The binder covers a helix, nearby loops and a short stretch of strand on its target, a cystatin domain-containing protein from Emiliania huxleyi.

Target sequence: MPGGLRSLDPADARLAEVVAEVYQTQALERATQASGRNGMLTSRPTVVEAASQVVAGTNYFVKLRLASGEYAHARIYDHFGSVTLTAVQVAKSEADPLKYF

Starting design, an 87-residue helical minibinder: SEVEAAMKELKLQGEDIKRILARKKEILRESREALEKAIAEGSPEAEALAKQYENAKKLVATWKIRYAAFKKRRKVMLKLLRARAAQ

All structures and effects here are computed, not measured, and reflect how a predicted interface is rated. Each trial alters the running best, initially the starting design. Residues belong to the binder unless marked as the target's.

Q: I17 grazes target Q24, and Q52 rests against target F80. Is swapping I to D at position 17 and Q to R at position 52 positive, negative or null for predicted affinity?

A: Positive, most likely, and both swaps enter the running best. R52 keeps the contact with target F80. D17 hydrogen-bonds to target Q24, which loses D16 but gains F70 and a bond from the Q13 backbone. This rearrangement may help, though neither swap is tested alone.

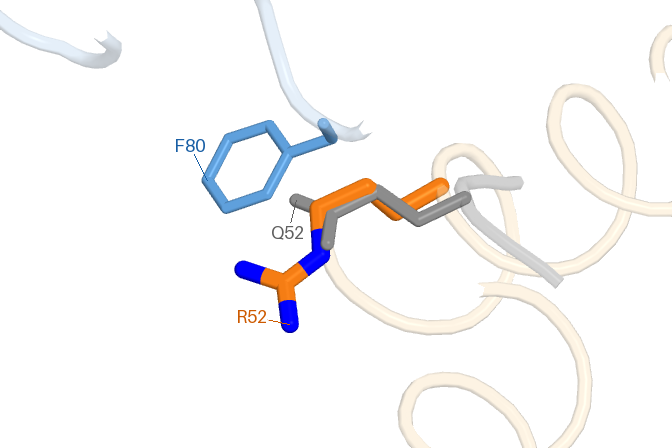
Q to R at position 52 beside target F80, with the old side chain gray, the new orange and the target blue. Only one of the repeated predictions is pictured each time, with dashes for its possible hydrogen bonds; some don't hold up in repeat predictions, and the text doesn't count them.

Q: I20 lies against target A20 and E21, and L59 against target G81 and S82. Would I to F at position 20 with L to Y at position 59 be a step backward?

A: Yes, predicted binding worsens sharply. No reliable pose emerges; perhaps one or both rings are too bulky.

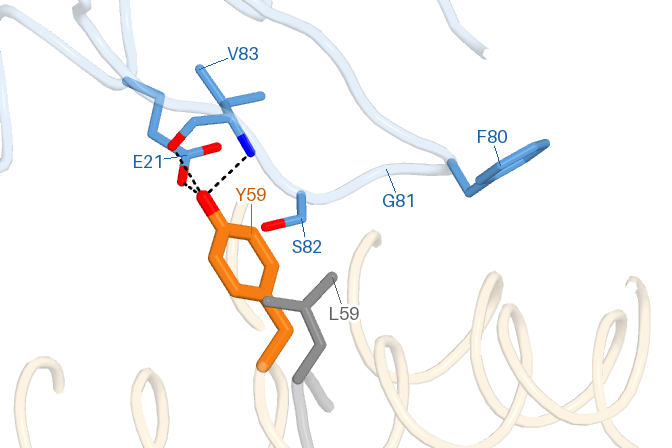
L to Y at position 59, near target F80, G81 and S82.

Q: E9 hydrogen-bonds to target Y23, and R19 touches target E17. Would E to I at position 9 with R to E at position 19 mature predicted affinity?

A: No, predicted affinity erodes badly, and the binder's placement becomes uncertain. Losing a hydrogen bond or setting an acid beside target E17 could be responsible.

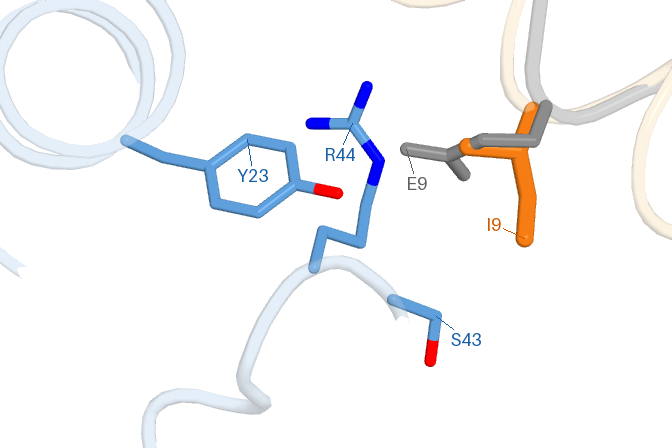
E to I at position 9, overlaid on the earlier pose near target Y23, S43 and R44.

Q: L12 brushes target R44, and L59 meets target G81 and S82. Does L to Y at position 12 with L to F at position 59 weaken the modelled interaction?

A: No, it is predicted to be essentially unaffected, and neither swap is kept. Y12 leans more fully on target R44, while F59 preserves leucine's contacts.

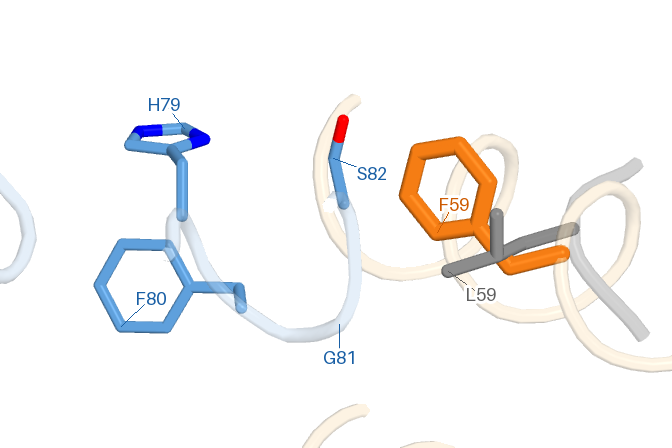
L to F at position 59, near target F80, G81 and S82.

Q: R23 forms a salt bridge with target E17 but sits near the like-charged target R14. How does R to E at position 23 rate for predicted affinity?

A: Strongly negative, most likely, with no dependable pose. Pairing with target E17 seems to matter more than relieving repulsion from target R14.

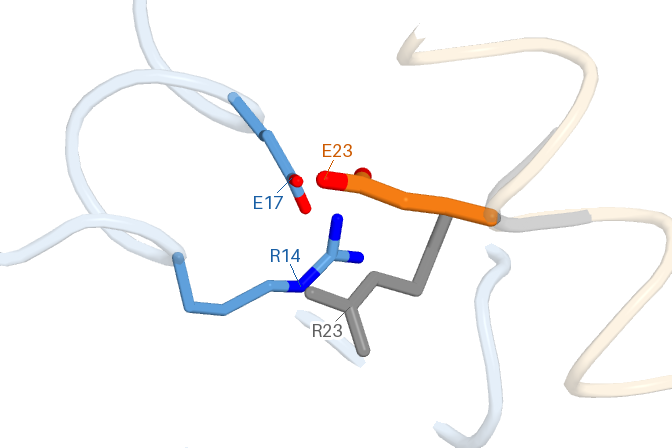
R to E at position 23, overlaid on the earlier pose near target R14 and E17.

Q: Q13 touches target Q24 and hydrogen-bonds to it through its own backbone. Would Q to E at position 13 set the binder back?

A: No, it is a predicted step forward and joins the running best. E13 keeps the backbone bond, R66 bonds to the backbone of target Q24, and F70 loses its contact there. Attraction to nearby target R44 may contribute, though no salt bridge appears.

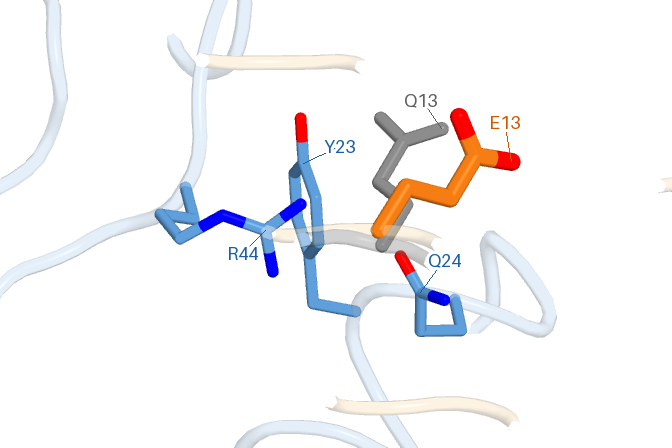
Q to E at position 13, near target Y23, Q24 and R44.

Q: E54, on the second helix, has no lasting target contact. Would E to A at position 54 count as affinity-maturing in the model?

A: No, predicted affinity stays flat, and the swap is dropped. Alanine finds no partner either.

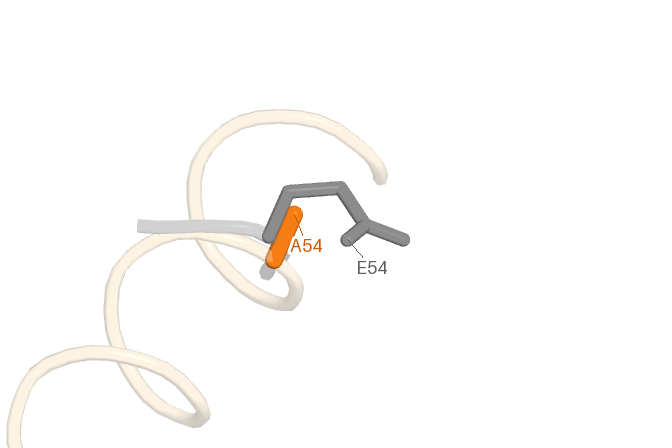
E to A at position 54, with no target residue close enough to draw.

Q: D16 touches target A20 and Q24 and salt-bridges target R44; R84 has no steady partner. Does D to S at position 16 with R to M at position 84 weaken the modelled interaction?

A: Yes, the predicted interaction weakens. S16 only skims those three residues, E9 loses target Y23 and S43, and L12 loses target R44. With M84 also unengaged, the missing salt bridge is a plausible but unproven cause.

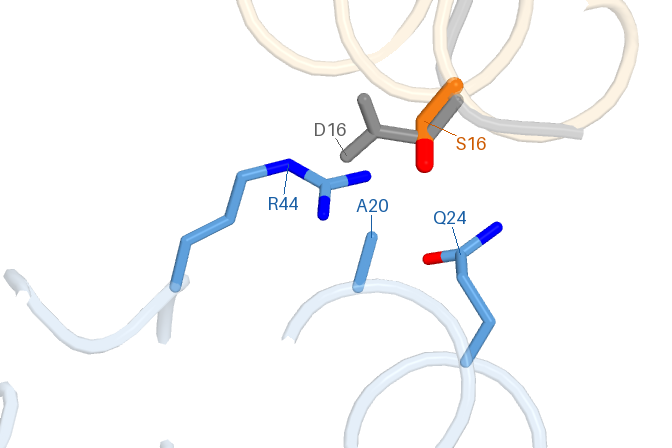
D to S at position 16, near target A20, Q24 and R44.

Q: The E13 backbone bonds to target Q24, while E4 and E36 lack steady contacts. How do E to K at position 4, E to D at position 13 and E to K at position 36 together rate for predicted affinity?

A: Positive, most likely, and all three are carried forward. D13 touches and hydrogen-bonds to target Q24 and salt-bridges target R44. E9 trades its bond to target Y23 for one to the backbone of target R44, and D17 loses its hydrogen bond. The shorter acid may fit better, although the lysines, which make no steady contact, could also contribute.

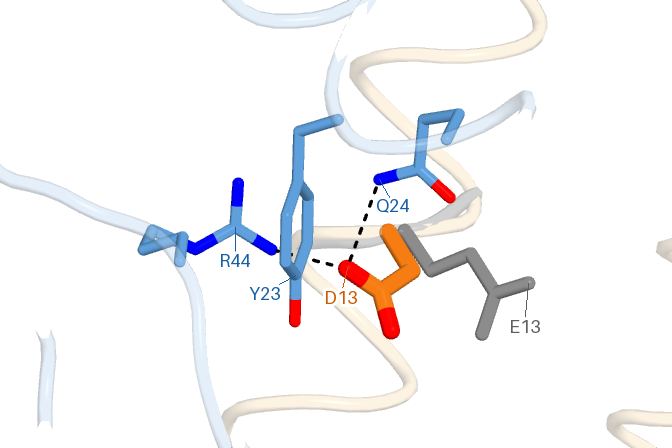
E to D at position 13, near target Y23, Q24 and R44.

Q: R23 still pairs with target E17, close to target R14. Would R to F at position 23 be a step backward?

A: Yes, predicted binding worsens. The ring touches target R14, E17 and G81, while E9 loses contacts with target R44. As with glutamate here, losing the salt bridge probably hurts.

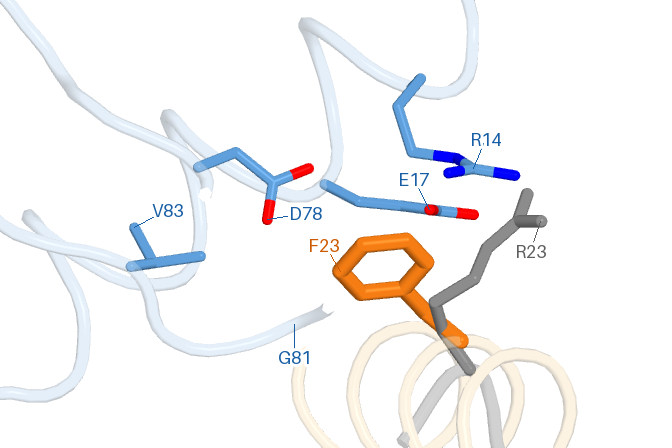
R to F at position 23, near target R14, E17 and G81.

Q: R52 rests on target F80. Would R to Q at position 52 mature predicted affinity?

A: No, predicted affinity stays level, so R52 remains. Glutamine scarcely reaches target F80, suggesting that this contact matters little and that D17 may explain the first trial's gain.

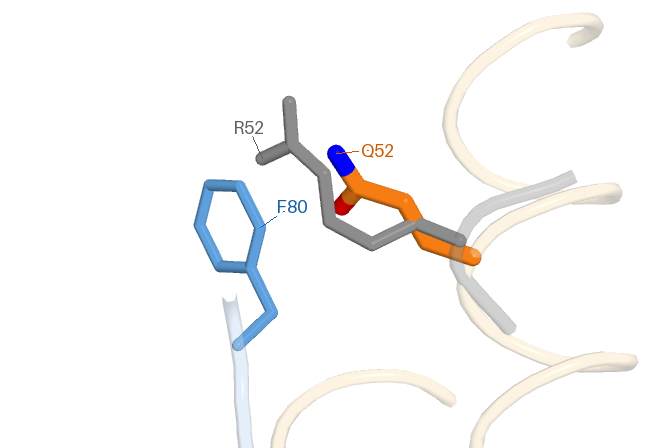
R to Q at position 52, beside target F80.

Q: E9 engages target S43 and R44, I20 meets target A20 and E21, and W63 hydrogen-bonds to target E21. Do E to N at position 9, I to Q at position 20 and W to K at position 63 weaken the modelled interaction?

A: Yes, it is predicted to weaken greatly, and the binder shifts. N9 touches target R44 without a salt bridge, Q20 retains only target E21, and K63 just grazes target Q24. Any of these losses could matter.

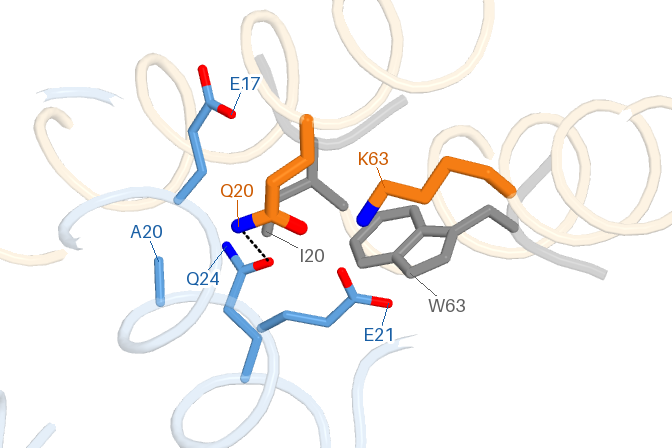
I to Q at position 20 and W to K at position 63, near target A20, E21 and Q24.

Q: E9 salt-bridges target R44, L12 brushes it, and L59 covers target G81 and S82. How do E to F at position 9, L to V at position 12 and L to Y at position 59 rate for predicted affinity?

A: Heavily negative, most likely. F9 touches only target S43, V12 meets target R44, and Y59 keeps leucine's contacts. Positions 9 and 13 both lose their salt bridges to target R44, which may explain the drop.

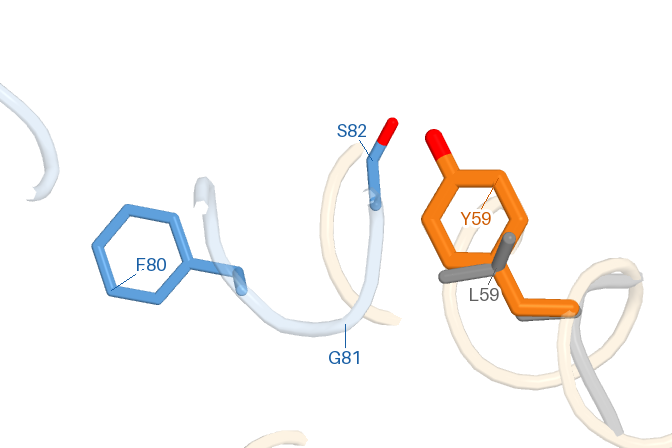
L to Y at position 59, near target F80, G81 and S82.

Q: E9 pairs with target R44, I20 touches target A20 and E21, and L59 meets target G81 and S82. Would E to R at position 9, I to V at position 20 and L to F at position 59 set the binder back?

A: Yes, predicted binding is far worse, with no trustworthy pose. F59 is tolerated in an earlier pairing, so suspicion falls on repulsion from target R44 or poorer packing by valine.

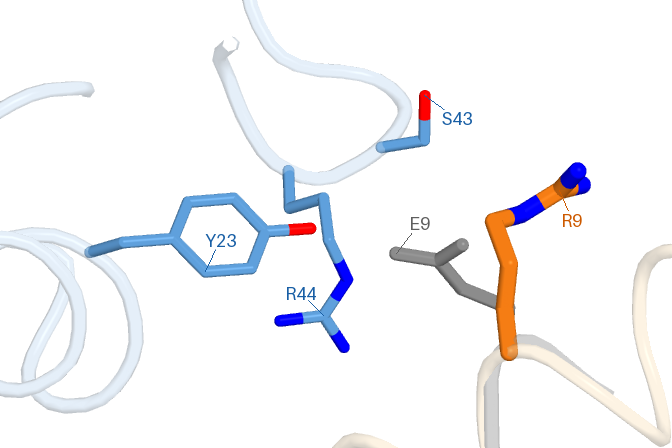
E to R at position 9, overlaid on the earlier pose near target Y23, S43 and R44.

Q: E9 holds target S43 and R44, and R52 touches target F80. Would E to K at position 9 with R to Y at position 52 be affinity-maturing in the model?

A: No, predicted affinity erodes severely, and the binder cannot be placed with confidence. Lysine may repel target R44, though tyrosine could share the blame.

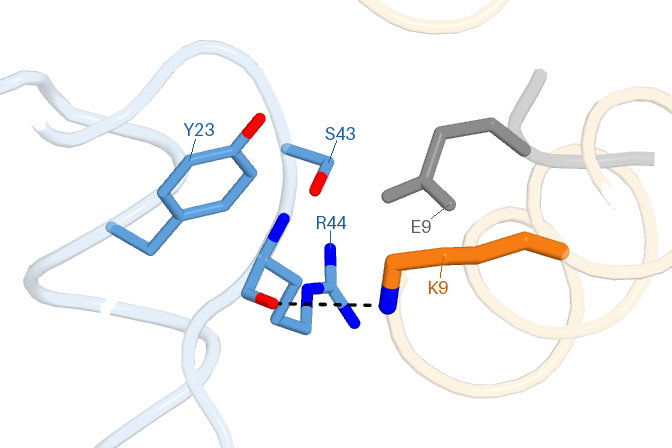
E to K at position 9, near target Y23, S43 and R44.

Q: I27 and R52 touch target F80, and F70 touches target Q24. Do I to V at position 27, R to S at position 52 and F to L at position 70 weaken the modelled interaction?

A: Yes, it is expected to weaken. V27 meets target F80 and G81, but S52 and L70 disengage, and R23 and L59 lose some packing. The smaller side chains probably cover the target less well.

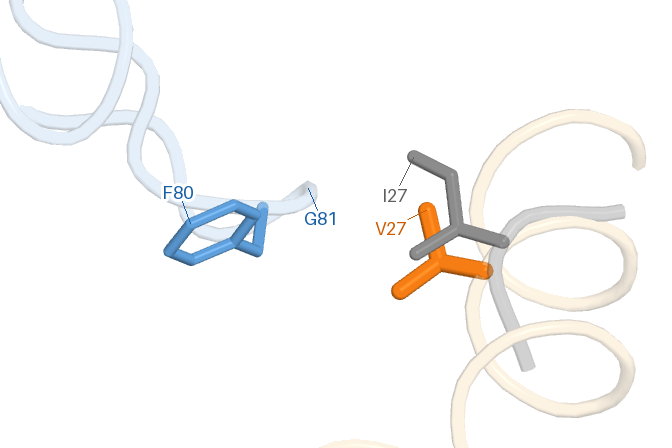
I to V at position 27, near target F80 and G81.

Q: A40, on the first helix, has no stable target contact. How does A to K at position 40 rate for predicted affinity?

A: Null, most likely, and the swap is not kept. Lysine also stays out of the interface.

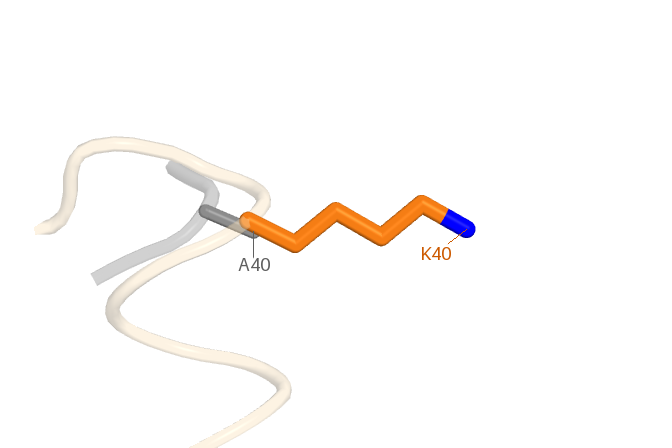
A to K at position 40, with no target residue close enough to draw.

Q: I20 sits against target A20 and E21. Would I to R at position 20 be a step backward?

A: Yes, predicted binding worsens steeply, leaving no credible pose. Despite the nearby acid, this spot seems to suit compact, nonpolar packing better than a long, charged side chain.

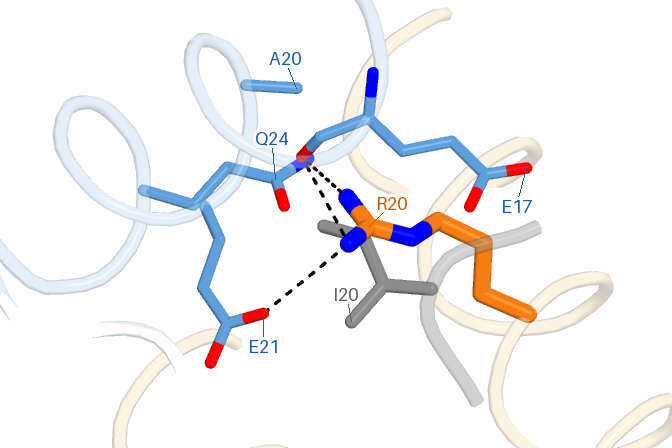
I to R at position 20, near target E17, A20, E21 and Q24.

The overall best comes from the ninth trial and is predicted to bind far better than the start. It carries E to K at positions 4 and 36, Q to D at position 13, I to D at position 17 and Q to R at position 52.

Final sequence: SEVKAAMKELKLDGEDDKRILARKKEILRESREALKKAIAEGSPEAEALAKRYENAKKLVATWKIRYAAFKKRRKVMLKLLRARAAQ

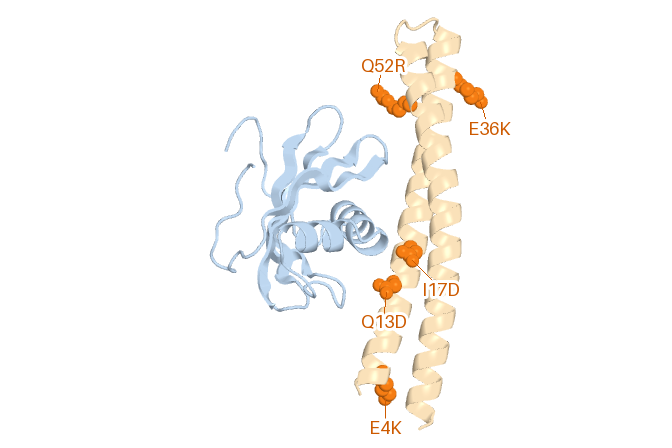
The final complex, with the target pale blue, the binder pale orange and side chains that differ from the start as orange spheres.

The predictions favor a first helix that complements the target's charges. Acids at positions 9, 13 and 16 surround target R44, with D13 and D17 against target Q24. Basic R19 and R23 pair with target E17, and K24 with target E21. Between the acids and bases, position 20 favors nonpolar isoleucine. Sizable hydrophobic side chains complete the interface: I27 on target F80, L59 on target G81 and S82, W63 on target E21 and F70 on target Q24. Positions 40, 52 and 54 tolerate the single swaps tried.

The clearest things to avoid are removing the positive charge at position 23 and putting arginine at position 20. Combined swaps also argue, less directly, against losing the acids at positions 9 and 16 or shrinking several packing side chains at once.